# Designing a minibinder for an RNA polymerase sigma factor

How can one small protein cover a greasy surface while also satisfying the charges and backbone polar groups around it? That is the problem posed by this site on an RNA polymerase sigma factor from Bacteriovoracales, where aromatic and aliphatic side chains lie beside a polar stretch. The starting binder has 63 residues and meets the site mainly through helices 1 and 3.

Target sequence: MQKVKRFIFSSNRTKNDELIKRFKKEYLDNEAFVRSSIYWMVNSNSVDDLVQETFLKAWRGFDGFQDNSSFKTWIYRIAMNVVYTHFQKNSRVYETLEGVEQSDSGSDPEISDLISLGLMKLTPDQRQVFSLHYQLGFTYREVGELLEISEGTAKSRANSAKTKFVSFLNENGFKYE

Starting binder: DDEEERRRYRRKLRRRRREALKIYNERYGTNITIEELYESEEVLAVVNIYIFIYDLDDDDDDD

All structures and all gains or losses in binding described here are computed, and none was checked by experiment. Every mutation is in the binder, and each mutant is built from and compared with the current lead, initially the starting binder.

## The two contact helices

Q: In helix 1, Y9 hydrogen-bonds to the side chain and backbone of target H133 and lies against target G137, F138 and T139. In helix 3, Y54 rests on target Y176 and bonds to its backbone. What do Y9I and Y54M do together?

A: The pair is expected to reduce affinity sharply, and the mutant cannot be placed reliably on the target. Both mutations remove a ring and a hydroxyl, so either could be responsible.

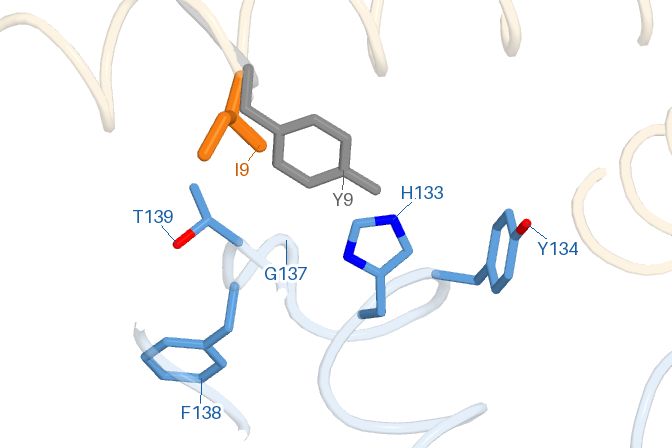
Y9I, overlaid on the earlier design's pose near target H133, Y134 and G137 to T139, with the old side chain gray, the new one orange and target residues blue. The close-ups each come from a single predicted structure, whose polar contacts are dashed; the discussion ignores those that don't recur across predictions.

Q: In helix 3, L44 has no stable contact and N48 rests against target Q135. What follows from L44Q with N48L?

A: This mutant is expected to enhance affinity greatly and becomes the current lead. L48 reaches target F130 and Y134 as well as Q135, while Q44 only grazes target W40 and Q135. Leucine probably suits the aromatic surface better than a polar amide, although the two mutations are not tested separately.

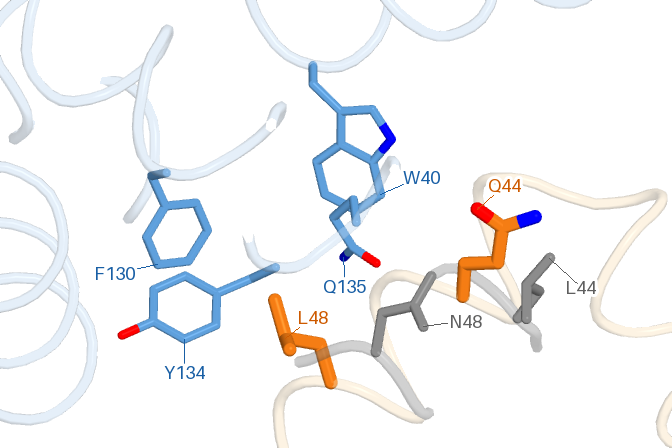
N48L and L44Q with target W40, F130, Y134 and Q135.

## Helix 1 and the polar edge

Q: D2 forms a salt bridge with target R141 near the like-charged target E145, and Y9 bonds to target H133. How does D2I with Y9H fare?

A: A large reduction in affinity is expected. I2 touches target R141 but cannot pair with its charge. H9 bonds to the backbone of target H133 and F138, yet loses the bond to the H133 side chain, perhaps because it is shorter than tyrosine.

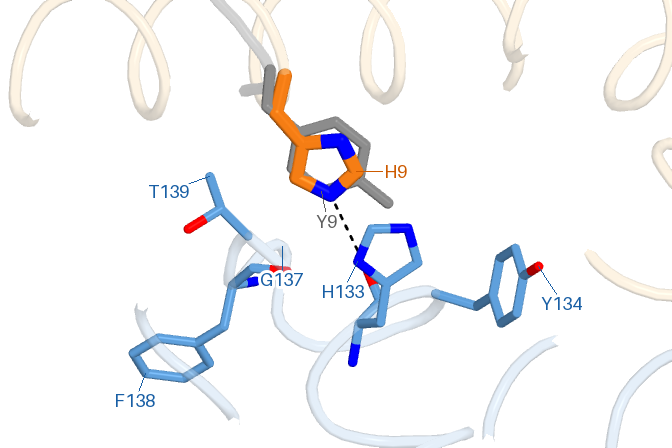
Y9H with target H133, Y134, G137, F138 and T139.

Q: R10 bonds to the backbone of target G137, L13 skims target Y134, Q135 and G137, and F52 in helix 3 lies among target F130, Y134, K162, F165 and V166. What about R10D, L13F and F52L?

A: Together they are expected to reduce affinity substantially. F13 settles against target Q135 and G137, but D10 has no lasting contact and L52 misses target V166. Aspartate cannot donate a hydrogen bond as arginine does, and leucine fills less space than phenylalanine; both losses may count.

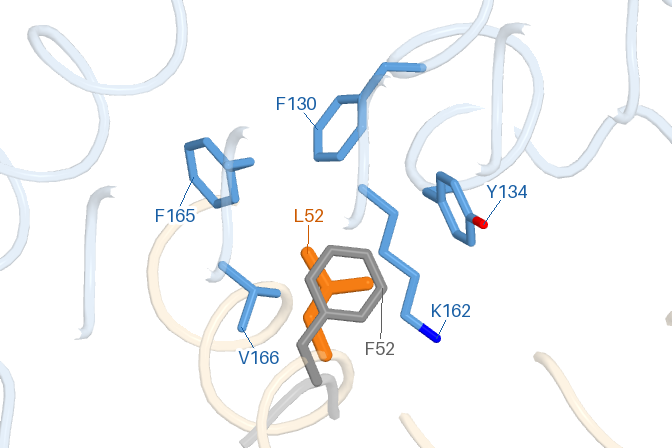
F52L among target F130, Y134, K162, F165 and V166.

Q: R17 hydrogen-bonds to both the backbone and side chain of target Q135, while D60 in the acidic tail has no regular partner. What is the effect of R17Y with D60S?

A: Affinity is expected to fall. Y17 bonds to the backbone of target Y134 instead, and S60 remains unengaged. Arginine's several donors probably serve target Q135 better than a single hydroxyl can.

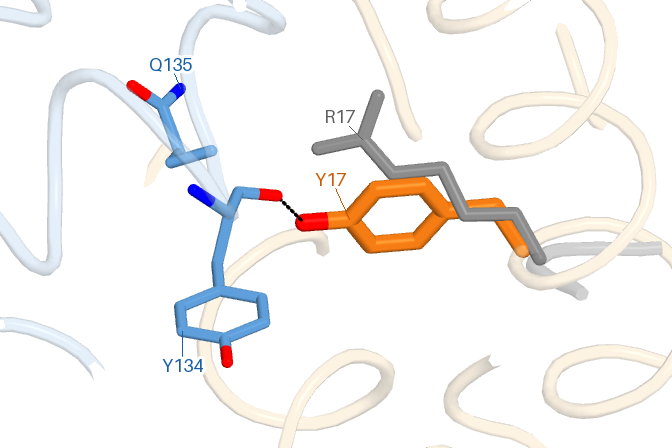
R17Y beside target Y134 and Q135.

Q: D2 pairs with target R141, and tail residue D59 brushes target Y134, Y140 and N159. What happens with D2T and D59I?

A: Affinity is expected to stay about the same, and the current lead is retained. T2 hardly reaches target R141, and I59 makes no consistent contact. The salt bridge seems dispensable, possibly because repulsion from target E145 disappears with it.

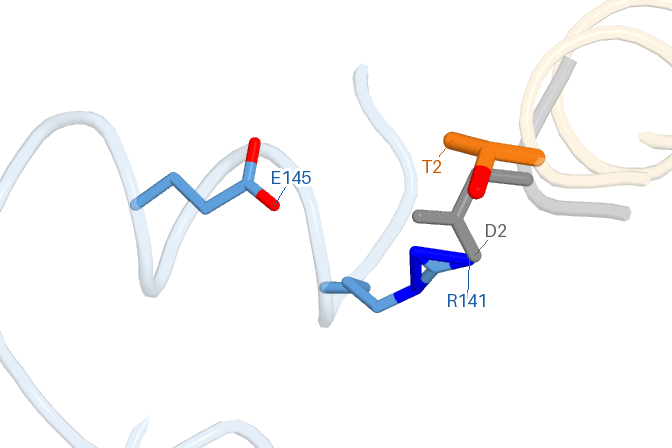
D2T near target R141 and E145.

Q: Y9 makes two kinds of hydrogen bond to target H133, and R27 leans on target E177. How does Y9H with R27K compare?

A: This combination is expected to reduce affinity markedly. K27 gains a salt bridge with target E177, but H9 again misses the side chain of target H133, and binder L48 loses target Y134. The recurrence points toward position 9.

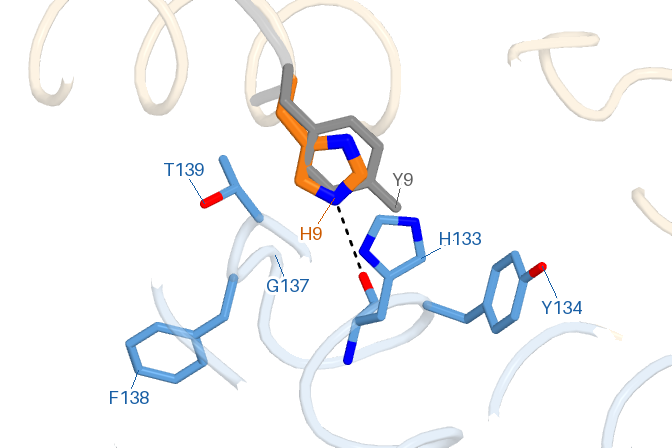
Y9H beside target H133, Y134 and G137 to T139.

Q: Y9 covers target H133 and G137 to T139, while A45 in helix 3 sits against target W40 and I115. What comes of Y9V with A45I?

A: A steep drop in affinity is expected, and no dependable binding pose emerges. Valine cannot reproduce tyrosine's side-chain hydrogen bonding, and isoleucine may crowd the space that alanine occupies.

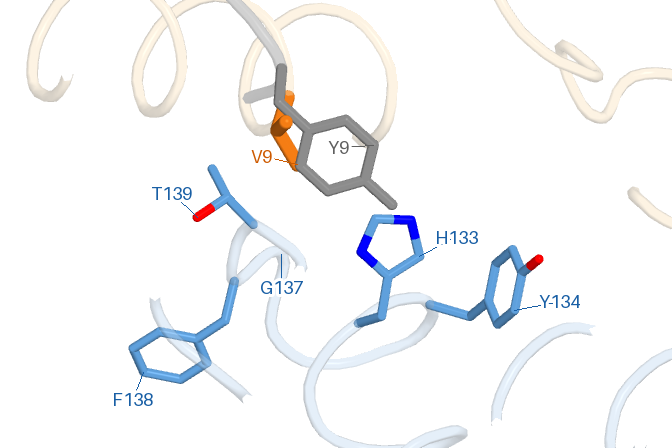
Y9V with target H133, Y134, G137, F138 and T139.

Q: R10 bonds to the backbone of target G137, and Q44 lightly touches target W40 and Q135. What do R10Y and Q44T do?

A: They are expected to reduce affinity severely, leaving the binder's placement uncertain. With no contacts to interpret, the cause is open, though both mutants lacking R10 do poorly.

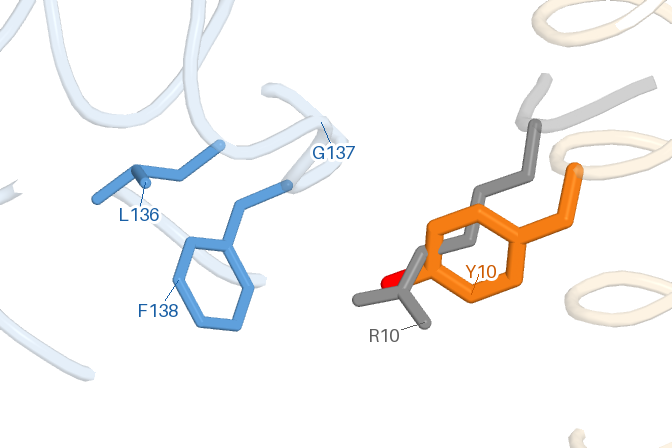
R10Y near target L136, G137 and F138.

## Helix 3 and its neighbors

Q: E5 touches target T139 and pairs with target R141, close to target E151. Q44 grazes target W40 and Q135, and I49 contacts target I115, L169 and F174. What is the result of E5Y, Q44Y and I49F?

A: The three are expected to reduce affinity. Y5 keeps target T139 without the salt bridge, Y44 lies on target W40 and Q135, and F49 spreads toward target I111, L114 and Y176, among others. Meanwhile binder L48 loses target F130 and Y134, suggesting that the added bulk displaces helix 3.

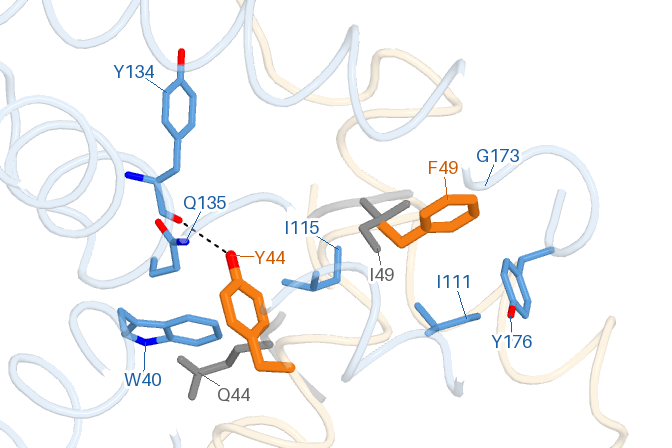
I49F and Q44Y with target W40, I111, I115, Y134, Q135, G173 and Y176.

Q: A45 meets target W40 and I115, and L48 meets target F130, Y134 and Q135. How does A45V with L48A fare?

A: Much lower affinity is expected. V45 trades target I115 for target Y39, while A48 touches target W40 and Y134 but loses F130 and Q135. Shrinking position 48 probably leaves the aromatic surface poorly covered, and valine may add to the disturbance.

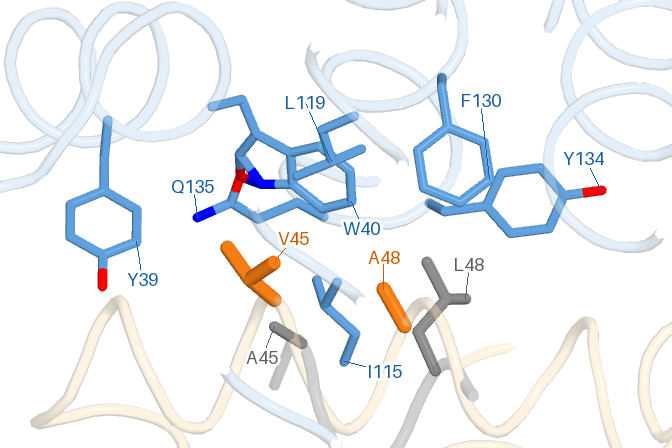
A45V and L48A with target Y39, W40, I115, L119, F130, Y134 and Q135.

Q: L13 in helix 1 skims target Y134, Q135 and G137, and D59 in the tail brushes target Y134, Y140 and N159. What follows from L13S with D59V?

A: This mutant is expected to reduce affinity greatly. Neither new residue holds a contact, and losing such faint ones hardly explains the size of the change. Since D59I was tolerated alongside D2T, L13S is the likelier cause, perhaps through weaker support of the binder's fold.

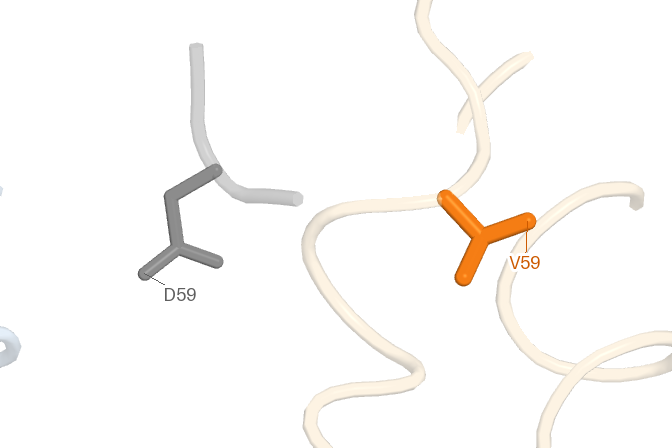
D59V, with the old binder overlaid on the new pose and no target residue near enough to draw.

Q: With A45 against target W40 and I115, and D59 just reaching the target, what do A45V and D59Y do?

A: A reduction in affinity is expected. V45 keeps both partners, Y59 finds none, and binder L48 loses target Q135. The branched valine may nudge helix 3 out of position, although a contribution from the tail cannot be excluded.

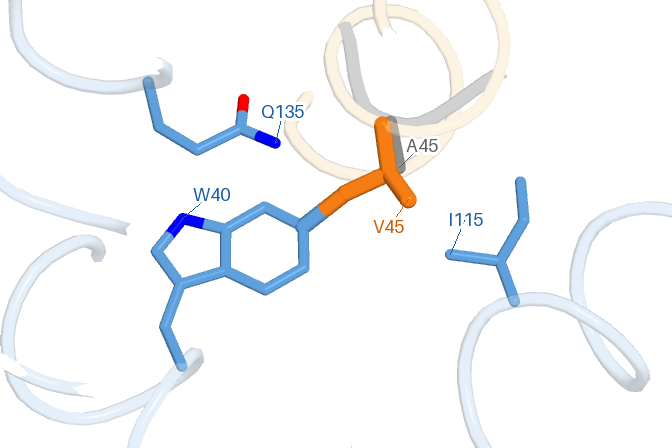
A45V beside target W40, I115 and Q135.

Q: A45 touches target W40 and I115, and farther along helix 3, I53 touches target F174. What is the effect of A45G with I53M?

A: The pair is expected to enhance affinity, and this mutant becomes the current lead. G45 only skims the target, while M53 contacts target L169 and Y176 as well as F174. Binder E41 also gains contact with target W40. Glycine may allow a closer approach and flexible methionine a better fit, but their shares are unknown.

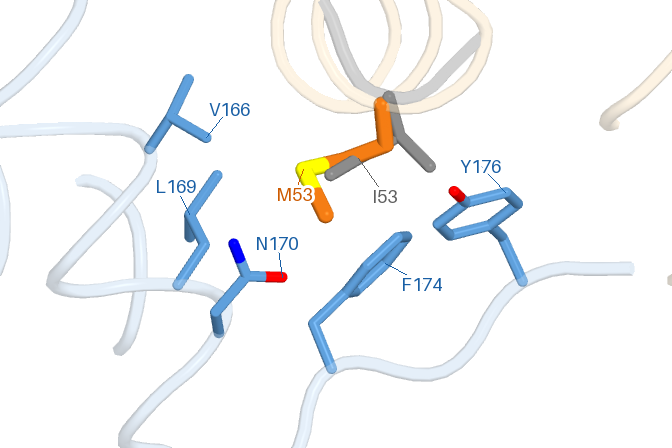
I53M among target V166, L169, N170, F174 and Y176.

## The aromatic contacts and their surroundings

Q: Y9 still bonds to target H133, and F52 lies among target F130, Y134, K162, F165 and V166. What happens with Y9H and F52Y?

A: Affinity is expected to decline steeply. H9 once more lacks the bond to the side chain of target H133, and Y52 loses target F165 and V166. A hydroxyl may fit badly in this largely nonpolar pocket, though Y9H could account for the decline by itself.

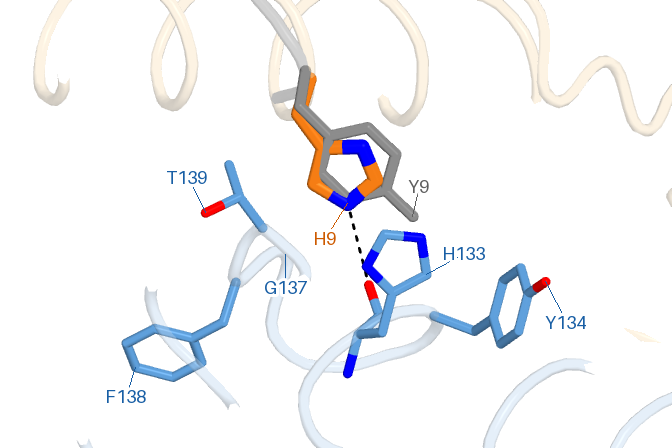
Y9H against target H133, Y134, G137, F138 and T139.

Q: E19 in helix 1 has no stable target contact, and V46 rests on target I111. How does E19K with V46I compare?

A: Essentially no change in affinity is expected, so neither mutation is kept here. K19 stays clear of the target, and I46 touches the same target I111. The charge reversal appears to lie outside the interface, and the extra carbon finds no new partner.

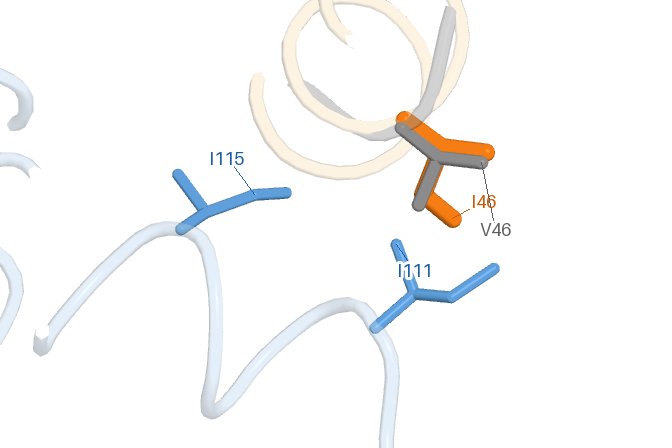
V46I near target I111 and I115.

Q: V46 contacts target I111, and M53 contacts target L169, F174 and Y176. What comes of V46M with M53E?

A: These mutations are expected to reduce affinity. M46 scarcely reaches target I111, and E53 keeps only target Y176. A carboxylate is costly to remove from water, which probably makes it a poor match for target L169 and F174.

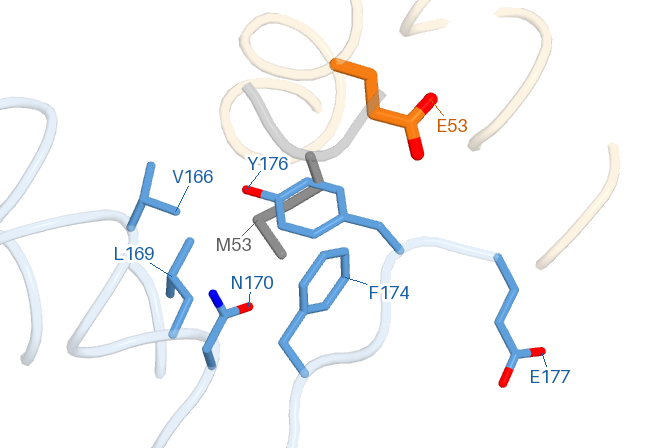
M53E with target V166, L169, N170, F174, Y176 and E177.

Q: R27 bonds to the backbone of target K175, Y50 rests on target F174, and F52 fills the pocket reaching target V166. What do R27F, Y50W and F52L do?

A: A major loss of affinity is expected. F27 and W50 both lie against target Y176 in place of their predecessors' contacts, and L52 again misses target V166. The tail's D57 also loses a salt bridge with target K162. An underfilled pocket is plausible, but F52L is never tested alone.

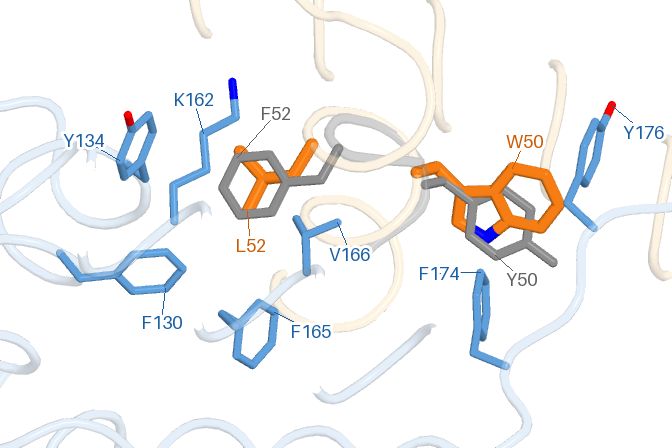
F52L and Y50W with target F130, Y134, K162, F165, V166, F174 and Y176.

Q: R6 forms a salt bridge with target E142, V46 touches target I111, and I49 touches target I115, F165, L169 and F174. What is the result of R6N, V46I and I49A?

A: This mutant is expected to enhance affinity and becomes the current lead. N6 hydrogen-bonds to target T139, R141 and E142, while binder R10 takes over the salt bridge with target E142. I46 adds target I115, and A49 retains target I115 and F174. The amide's ability to both donate and accept may help, as may redistributing bulk along helix 3. V46I made little difference earlier, but no single mutation can be credited.

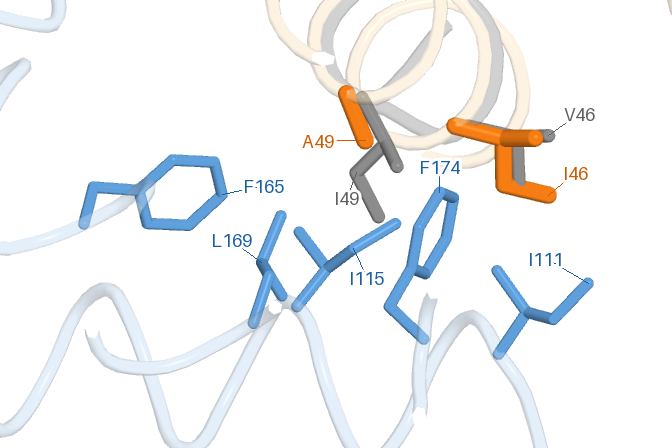
I49A and V46I with target I111, I115, F165, L169 and F174.

## What the target asks of a binder

The best design overall carries R6N, L44Q, A45G, V46I, N48L, I49A and I53M. Its modelled interface is confident, and it is expected to have much higher affinity than the starting binder.

Final binder: DDEEENRRYRRKLRRRRREALKIYNERYGTNITIEELYESEEVQGIVLAYIFMYDLDDDDDDD

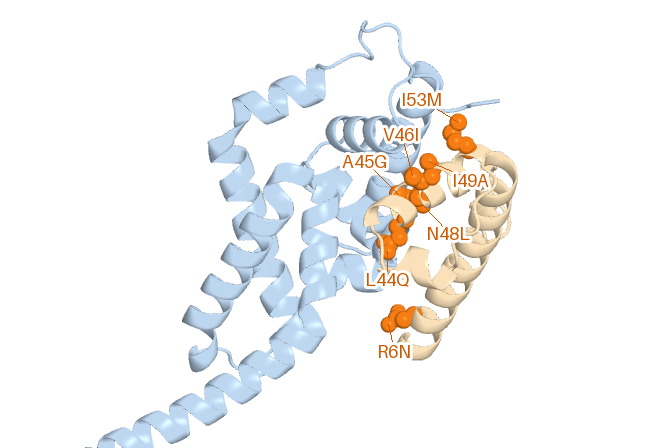
The whole final complex, with the target pale blue, the binder pale orange and side chains that differ from the start shown as orange spheres.

On helix 1, the predictions favor side chains that can hydrogen-bond to the target's polar edge: tyrosine at 9 for target H133, arginines at 10 and 17 for target G137 and Q135, and asparagine at 6 for target T139, R141 and E142. Every mutant that replaces Y9 fares much worse, including those with histidine. L13 also seems worth keeping despite its faint contacts.

On helix 3, they favor leucine at 48 and phenylalanine at 52 against target F130 and Y134, methionine at 53 near target F174, and a branched aliphatic residue at 46 for target I111. Small residues are favored at 45 and 49, facing target I115.

The predictions argue against extra bulk at 45 and 49, a smaller residue at 48 or 52, a hydroxyl at 52 and a negative charge at 53, while positions 2 and 19 appear more tolerant. Because every mutant combines mutations, these preferences remain inferences from the computed patterns.